Researcher: The target is a DUF2057 domain-containing protein from Shewanella. What site does our 67-residue minibinder occupy?

Target sequence: MNTKIMILTAFSFMLTSFTAQSSSITFHDDLDVDSVNGVVIEFQREVDLIPGEQLIEVSYSDLFQDNADDSGHWVKSEPLYLKLNVEGNEQYHLDLPELYSADDAKDFLQNPVLSLSVDGEPQDITLLSQSQLFTLLLLKQ

Starting binder: SKERLEMILNVLKRIIDTMNEPQAYELMKEVRKKAKQDPSFISIFEEGMEYIKENHPDYDIDLSLND

Predicted starting complex, target first:
């Protein structure tokens, strides 16, 4: 009697221990992910992350029109980087401020402050340029 | 850590691919400076120069640790 009960209890405990732990990040439609930790990845909306330092390369692009006769102005960024220290089970979302014109977007790209949500809790974050990132990597050993 | 150095090398390769020749030259001078200060970066400098030779053969960049 007690042996059968202990086996069922241990099995139930093991099942709860097998719950998958994962972190991921999603992006605003105008952001594309290009690499993680320097490794090129396929273009995708949701990227799985592993615990530890995750360095995410993104790019911004959008098309702005000033009037109906205008073919539009593309605003595209150079590579930008988000540095995360992933613990596990975080769900991230990287969002953009409201950008209504090409000039808004160009001003934004001079100092790219975005909203990063961590499990639904937003915080401001500034993306790094390539030169800022590499300087950081060379200094932080 | 070996994993962090691998990440740095992979990021270096990404950055090199987005630069022009003068920018890549200045970048590799900074990597060389770090390699002179920290021997763990010697391989990063050497592999970065090899990457340029293999993937940007039109560049005329010839840096060495002894310069």

Modeller: The site pairs a largely hydrophobic target helix, carrying Q130, L133, F134, L137 and L138, with strands and loops bearing N37, G38, L55, Y81 and the acidic E53 and E57. Binder helix 1 spans both parts, while helices 2 and 3 reach the target helix. All structures and outcomes here come from computation, not experiment.

Researcher: What happens in the first round, with R14Y+I15T in helix 1?

Modeller: It ranks far lower than the start, which we keep. Binder R14 originally lies against target G38 and V40 and forms a salt bridge with E57, while binder I15 meets target Q130 and F134. The variant cannot be placed reliably. Losing the charge pair, the hydrophobic bulk or both could be responsible.

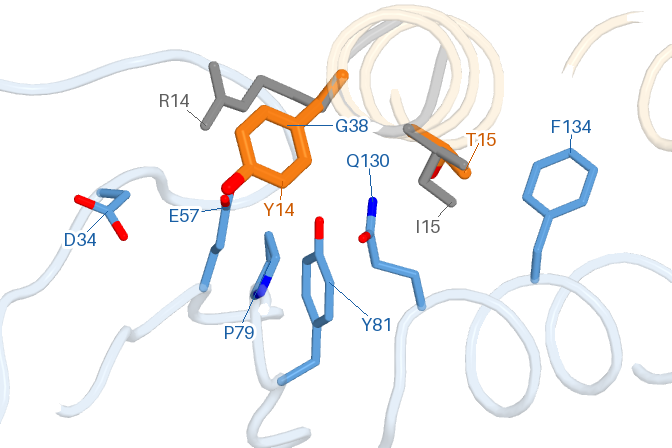
R14Y+I15T is overlaid on the earlier pose near target G38, E57, Q130 and F134, with old side chains gray, new ones orange and target residues blue. Here and below, any dashes link polar atoms that lie close in one sampled model; the text counts only contacts that most of the models share.

Researcher: And E30Y, in helix 2?

Modeller: The ranking is about the same, so glutamate stays. Tyrosine rests against target L138, which glutamate only grazes, and helix 1 gains contacts too, without any clear benefit.

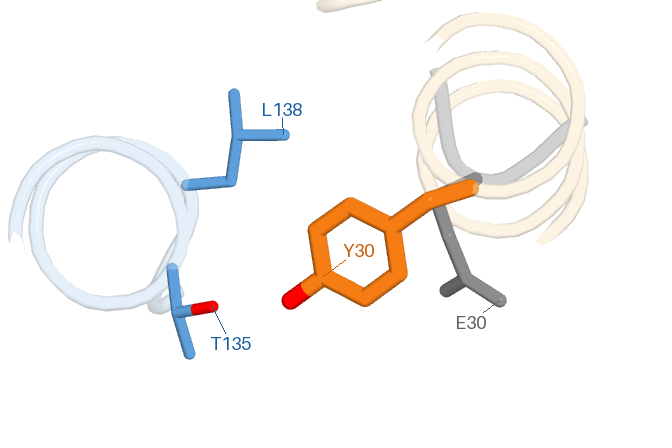
E30Y is shown beside target T135 and L138.

Researcher: What about V11K in helix 1?

Modeller: That is computed to be highly unfavorable. Valine sits against target L137, whereas lysine leaves the binder without a dependable pose. A long, charged side chain probably fits poorly against that leucine.

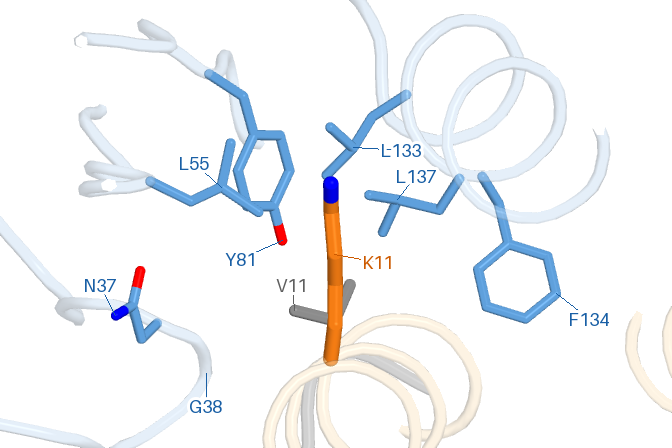
V11K is overlaid on the earlier pose near target N37, L55 and L137.

Researcher: How does M7Q fare, on the same helix?

Modeller: It ranks lower. Methionine packs against target N37 and E53, but glutamine only brushes them. Binder N10 also loses target G38, though binder T18 gains target P79. Similar length seems insufficient when the tip is polar.

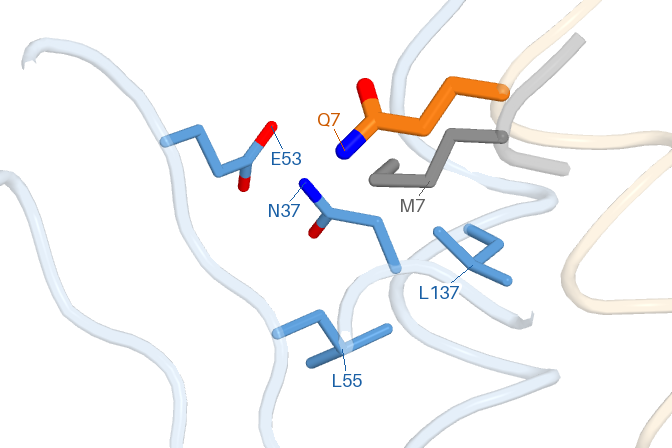
M7Q appears with target N37, E53 and L55.

Researcher: And M7N?

Modeller: This ranks far below the start, still the best design so far. Asparagine keeps no lasting hold on the target, although binder T18 again reaches target P79. It is probably both too short and too polar to replace methionine.

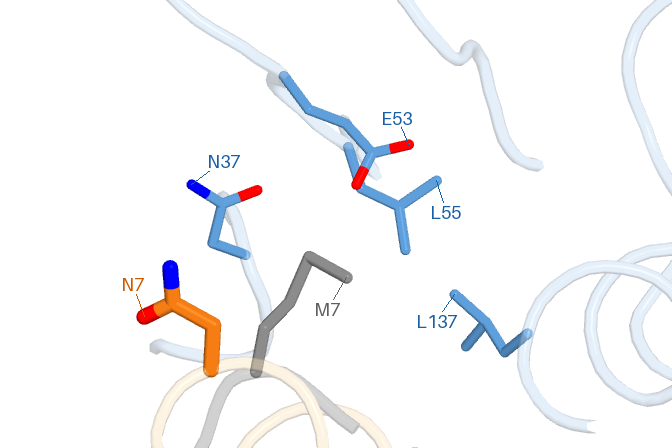
M7N is drawn near target N37, E53 and L55.

Researcher: What does N10L+I15R do in helix 1?

Modeller: The pair is computed to be strongly unfavorable. Beforehand, binder N10 contacts target G38, and binder I15 contacts target Q130 and F134. Afterwards, no reliable arrangement emerges. A charge beside the hydrophobic target helix is a plausible cause, but the two changes cannot be separated.

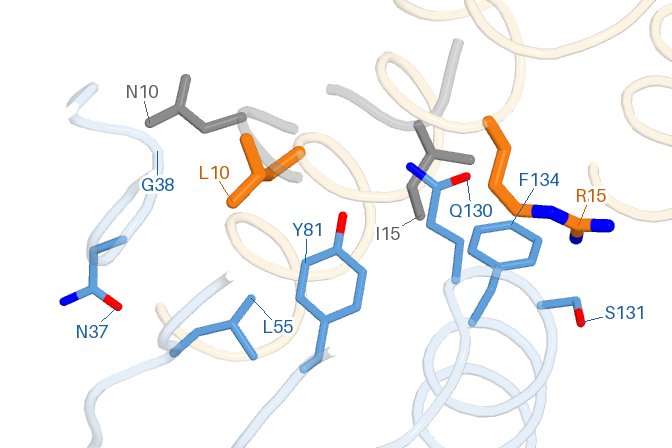
N10L+I15R is shown with target G38, Y81, Q130 and F134.

Researcher: What about I15F?

Modeller: It ranks higher and becomes the best design so far. Phenylalanine retains isoleucine's contacts with target Q130 and F134 and extends to Y81 and L133, suggesting that the ring fills this partly aromatic pocket more completely. Nearby, binder T18 gains target P79, and binder M19 gains target Q130.

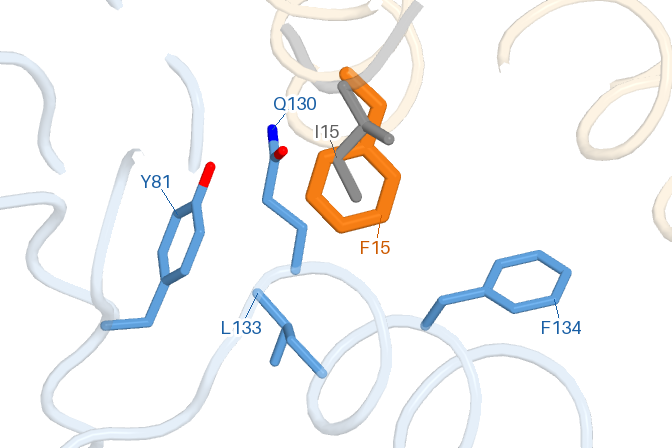
I15F appears among target Y81, Q130, L133 and F134.

Researcher: With that carried forward, how does M7H compare?

Modeller: It ranks far lower. Methionine here touches target N37, E53 and L55. Histidine keeps N37 and L55, and binder V11 picks up target L55. A rigid, polar ring may suit this spot less than a flexible, nonpolar chain, but the contacts hardly explain so large a drop.

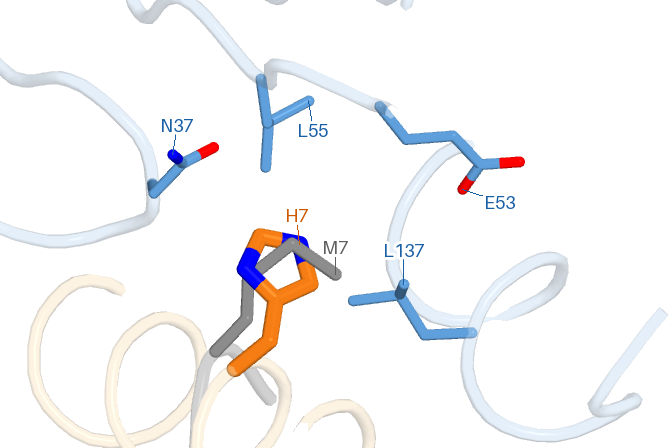
M7H is drawn beside target N37, E53 and L55.

Researcher: And L27M+V31L in helix 2?

Modeller: Together they are computed to be favorable, and both join I15F in the best design so far. Binder position 27 lies against target F134 before and after, while binder position 31 only skims target F134 and L138 in either case. The contacts leave the gain unexplained, and neither change can be credited alone.

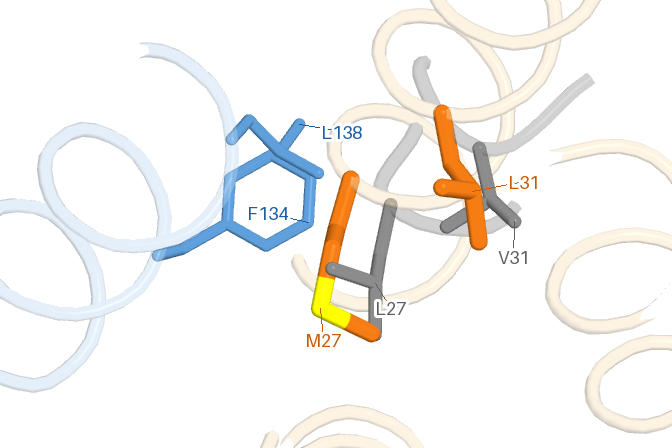
L27M+V31L is shown near target F134 and L138.

Researcher: Back in helix 1, what happens with F15D?

Modeller: The design ranks far lower. Aspartate hydrogen-bonds to target Y81 and Q130, but gives up the ring's packing and brings a negative charge near target E57. The binder shifts, losing contacts with target N37 and G38 and putting its own R4 near the similarly charged target K83. The hydrogen bonds apparently cannot offset repulsion and lost packing.

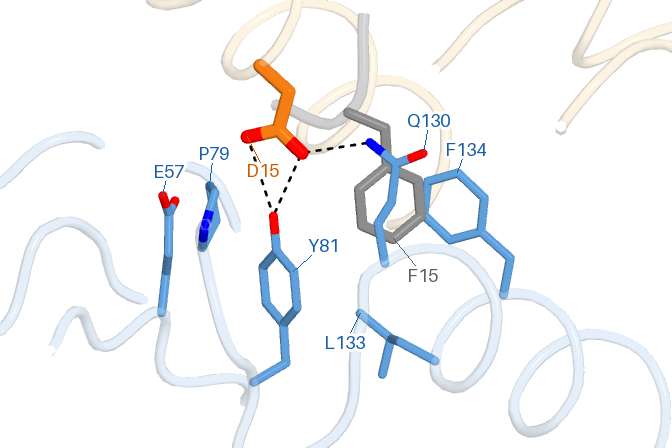
F15D appears with target E57, Y81, Q130 and F134.

Researcher: How about F15M+M27F, across helices 1 and 2?

Modeller: That combination is computed to be unfavorable. Both positions keep their target partners. Elsewhere, binder M19 loses target Q130 and binder E30 loses target F134, while binder R4, V11 and L12 gain contacts. This mixed picture does not show which change is costly.

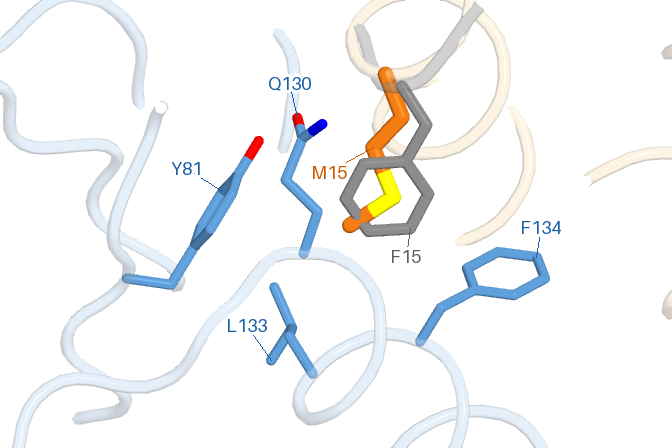
F15M is drawn among target Y81, Q130, L133 and F134.

Researcher: And T18S+K29R, on those same two helices?

Modeller: It ranks lower. Serine preserves threonine's hydrogen bond to target Q130 but loses the packing against P79. Binder M7 also loses target L55, and binder M19 loses target Q130. Binder position 29 has no consistent contact either way, so threonine's missing methyl group is the likelier cause, though this round does not isolate it.

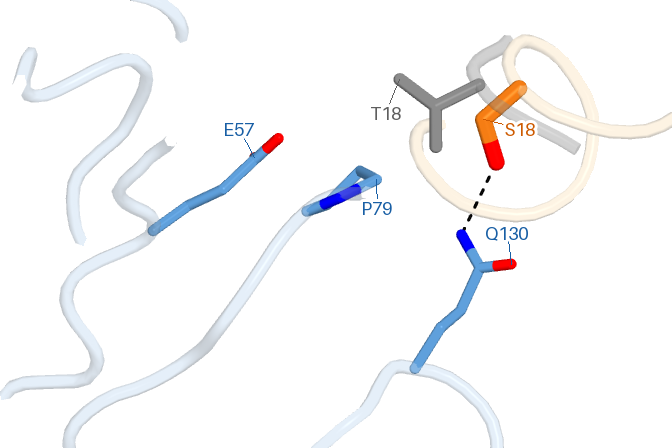
T18S is shown beside target E57, P79 and Q130.

Researcher: What does D62N do, in a binder loop?

Modeller: It is computed to be roughly neutral and is not kept. Neither side chain engages the target steadily, which may be why removing the charge matters little.

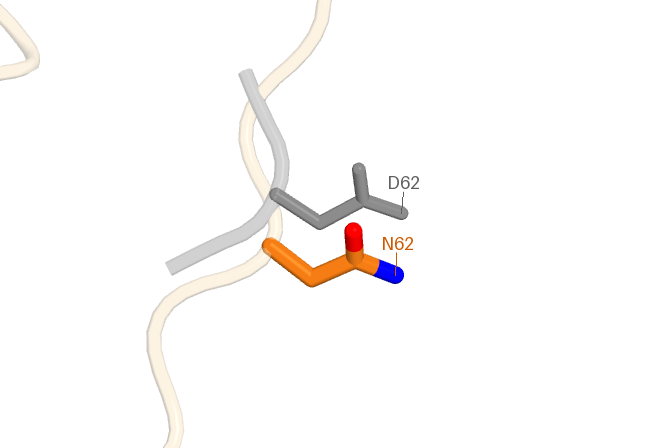
D62N is shown with no target residue near enough to draw.

Researcher: And L12F in helix 1?

Modeller: This ranks higher and is added to the best design so far. Leucine touches target F134 in the starting design but has no persistent contact by this stage. Phenylalanine reaches target F134, L137 and L138, and binder V11 gains target N37. The larger ring seems to bridge a gap to the hydrophobic face of the target helix.

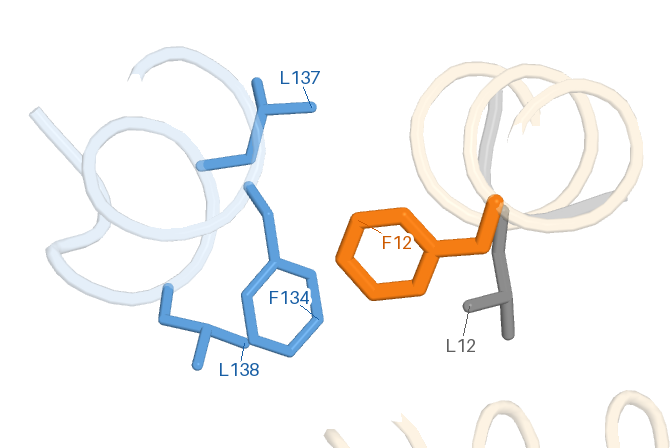
L12F appears beside target F134, L137 and L138.

Researcher: How does E30L fare in helix 2?

Modeller: The two designs rank about level, and glutamate remains. Either side chain rests on target F134, so glutamate's carbon stem may already supply what that contact needs.

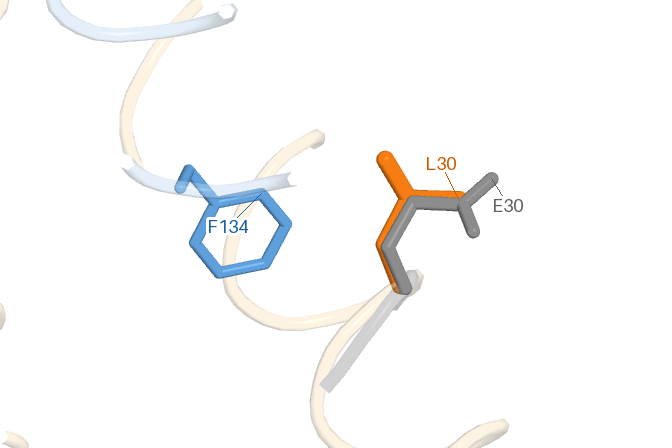
E30L is drawn next to target F134.

Researcher: What about F15W in helix 1?

Modeller: Tryptophan is computed to be unfavorable. It keeps phenylalanine's partners and adds a hydrogen bond to target Y81. However, binder V11, F12 and R14 lose target N37, L137 and G38 respectively, even as binder R14 gains packing against target E57. The bulkier ring may disturb the fit of its neighbors.

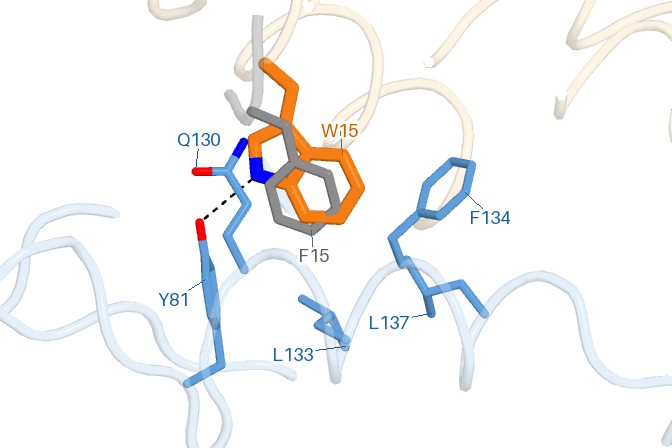
F15W is shown among target Y81, Q130, L133, F134 and L137.

Researcher: And V11S, on that helix?

Modeller: It ranks lower, so valine stays. Valine fits against target N37 and L137, whereas serine makes only glancing contacts there and with G38 and L55. Binder R14 trades packing on target S35 for E57, and binder F15 gains target L137. Serine is probably too small and polar to fill valine's place.

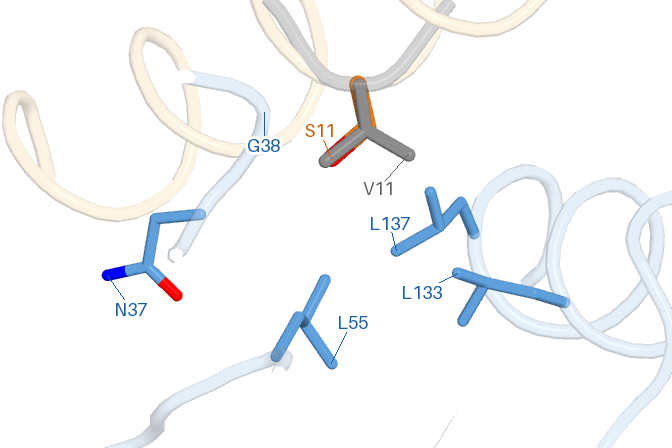
V11S appears near target N37, G38, L55 and L137.

Researcher: Which design is best overall?

Modeller: The one carrying L12F+I15F+L27M+V31L. It ranks far higher than the start, and its interface is predicted with confidence.

Its sequence: SKERLEMILNVFKRFIDTMNEPQAYEMMKELRKKAKQDPSFISIFEEGMEYIKENHPDYDIDLSLND

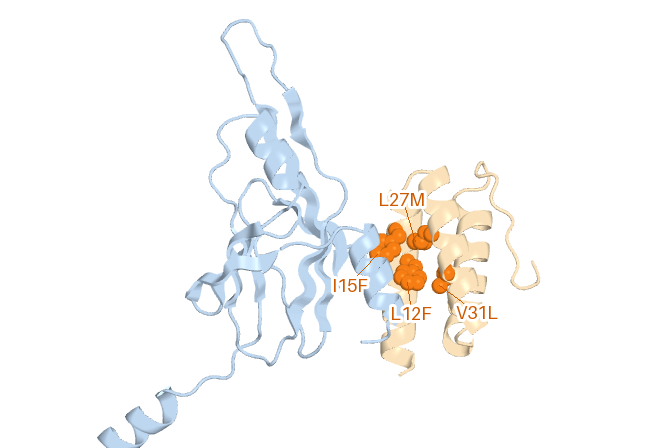
The whole complex shows the target in pale blue and the binder in pale orange, with the L12F+I15F+L27M+V31L side chains as orange spheres.

Researcher: So what does this target want from a binder?

Modeller: The predictions favor well-fitted hydrophobic packing around the target helix. Binder F12 covers target F134, L137 and L138, and binder F15 fits among target Y81, Q130, L133 and F134. Binder M27 and L31, favored as a pair, also meet target F134 in the final model. Along binder helix 1, the preferences are flexible, nonpolar methionine at 7, compact valine at 11 and probably threonine at 18, which both packs and hydrogen-bonds.

The model also retains salt bridges from binder R4 and R14 to target E53 and E57, and contacts from binder K34 and F41 to target L138, although no round tests these individually. Binder positions 30 and 62 tolerate the changes tried. The predictions argue against polar or charged replacements at binder positions 7, 11 and 15, and against a ring as large as tryptophan at 15, even when it adds a hydrogen bond.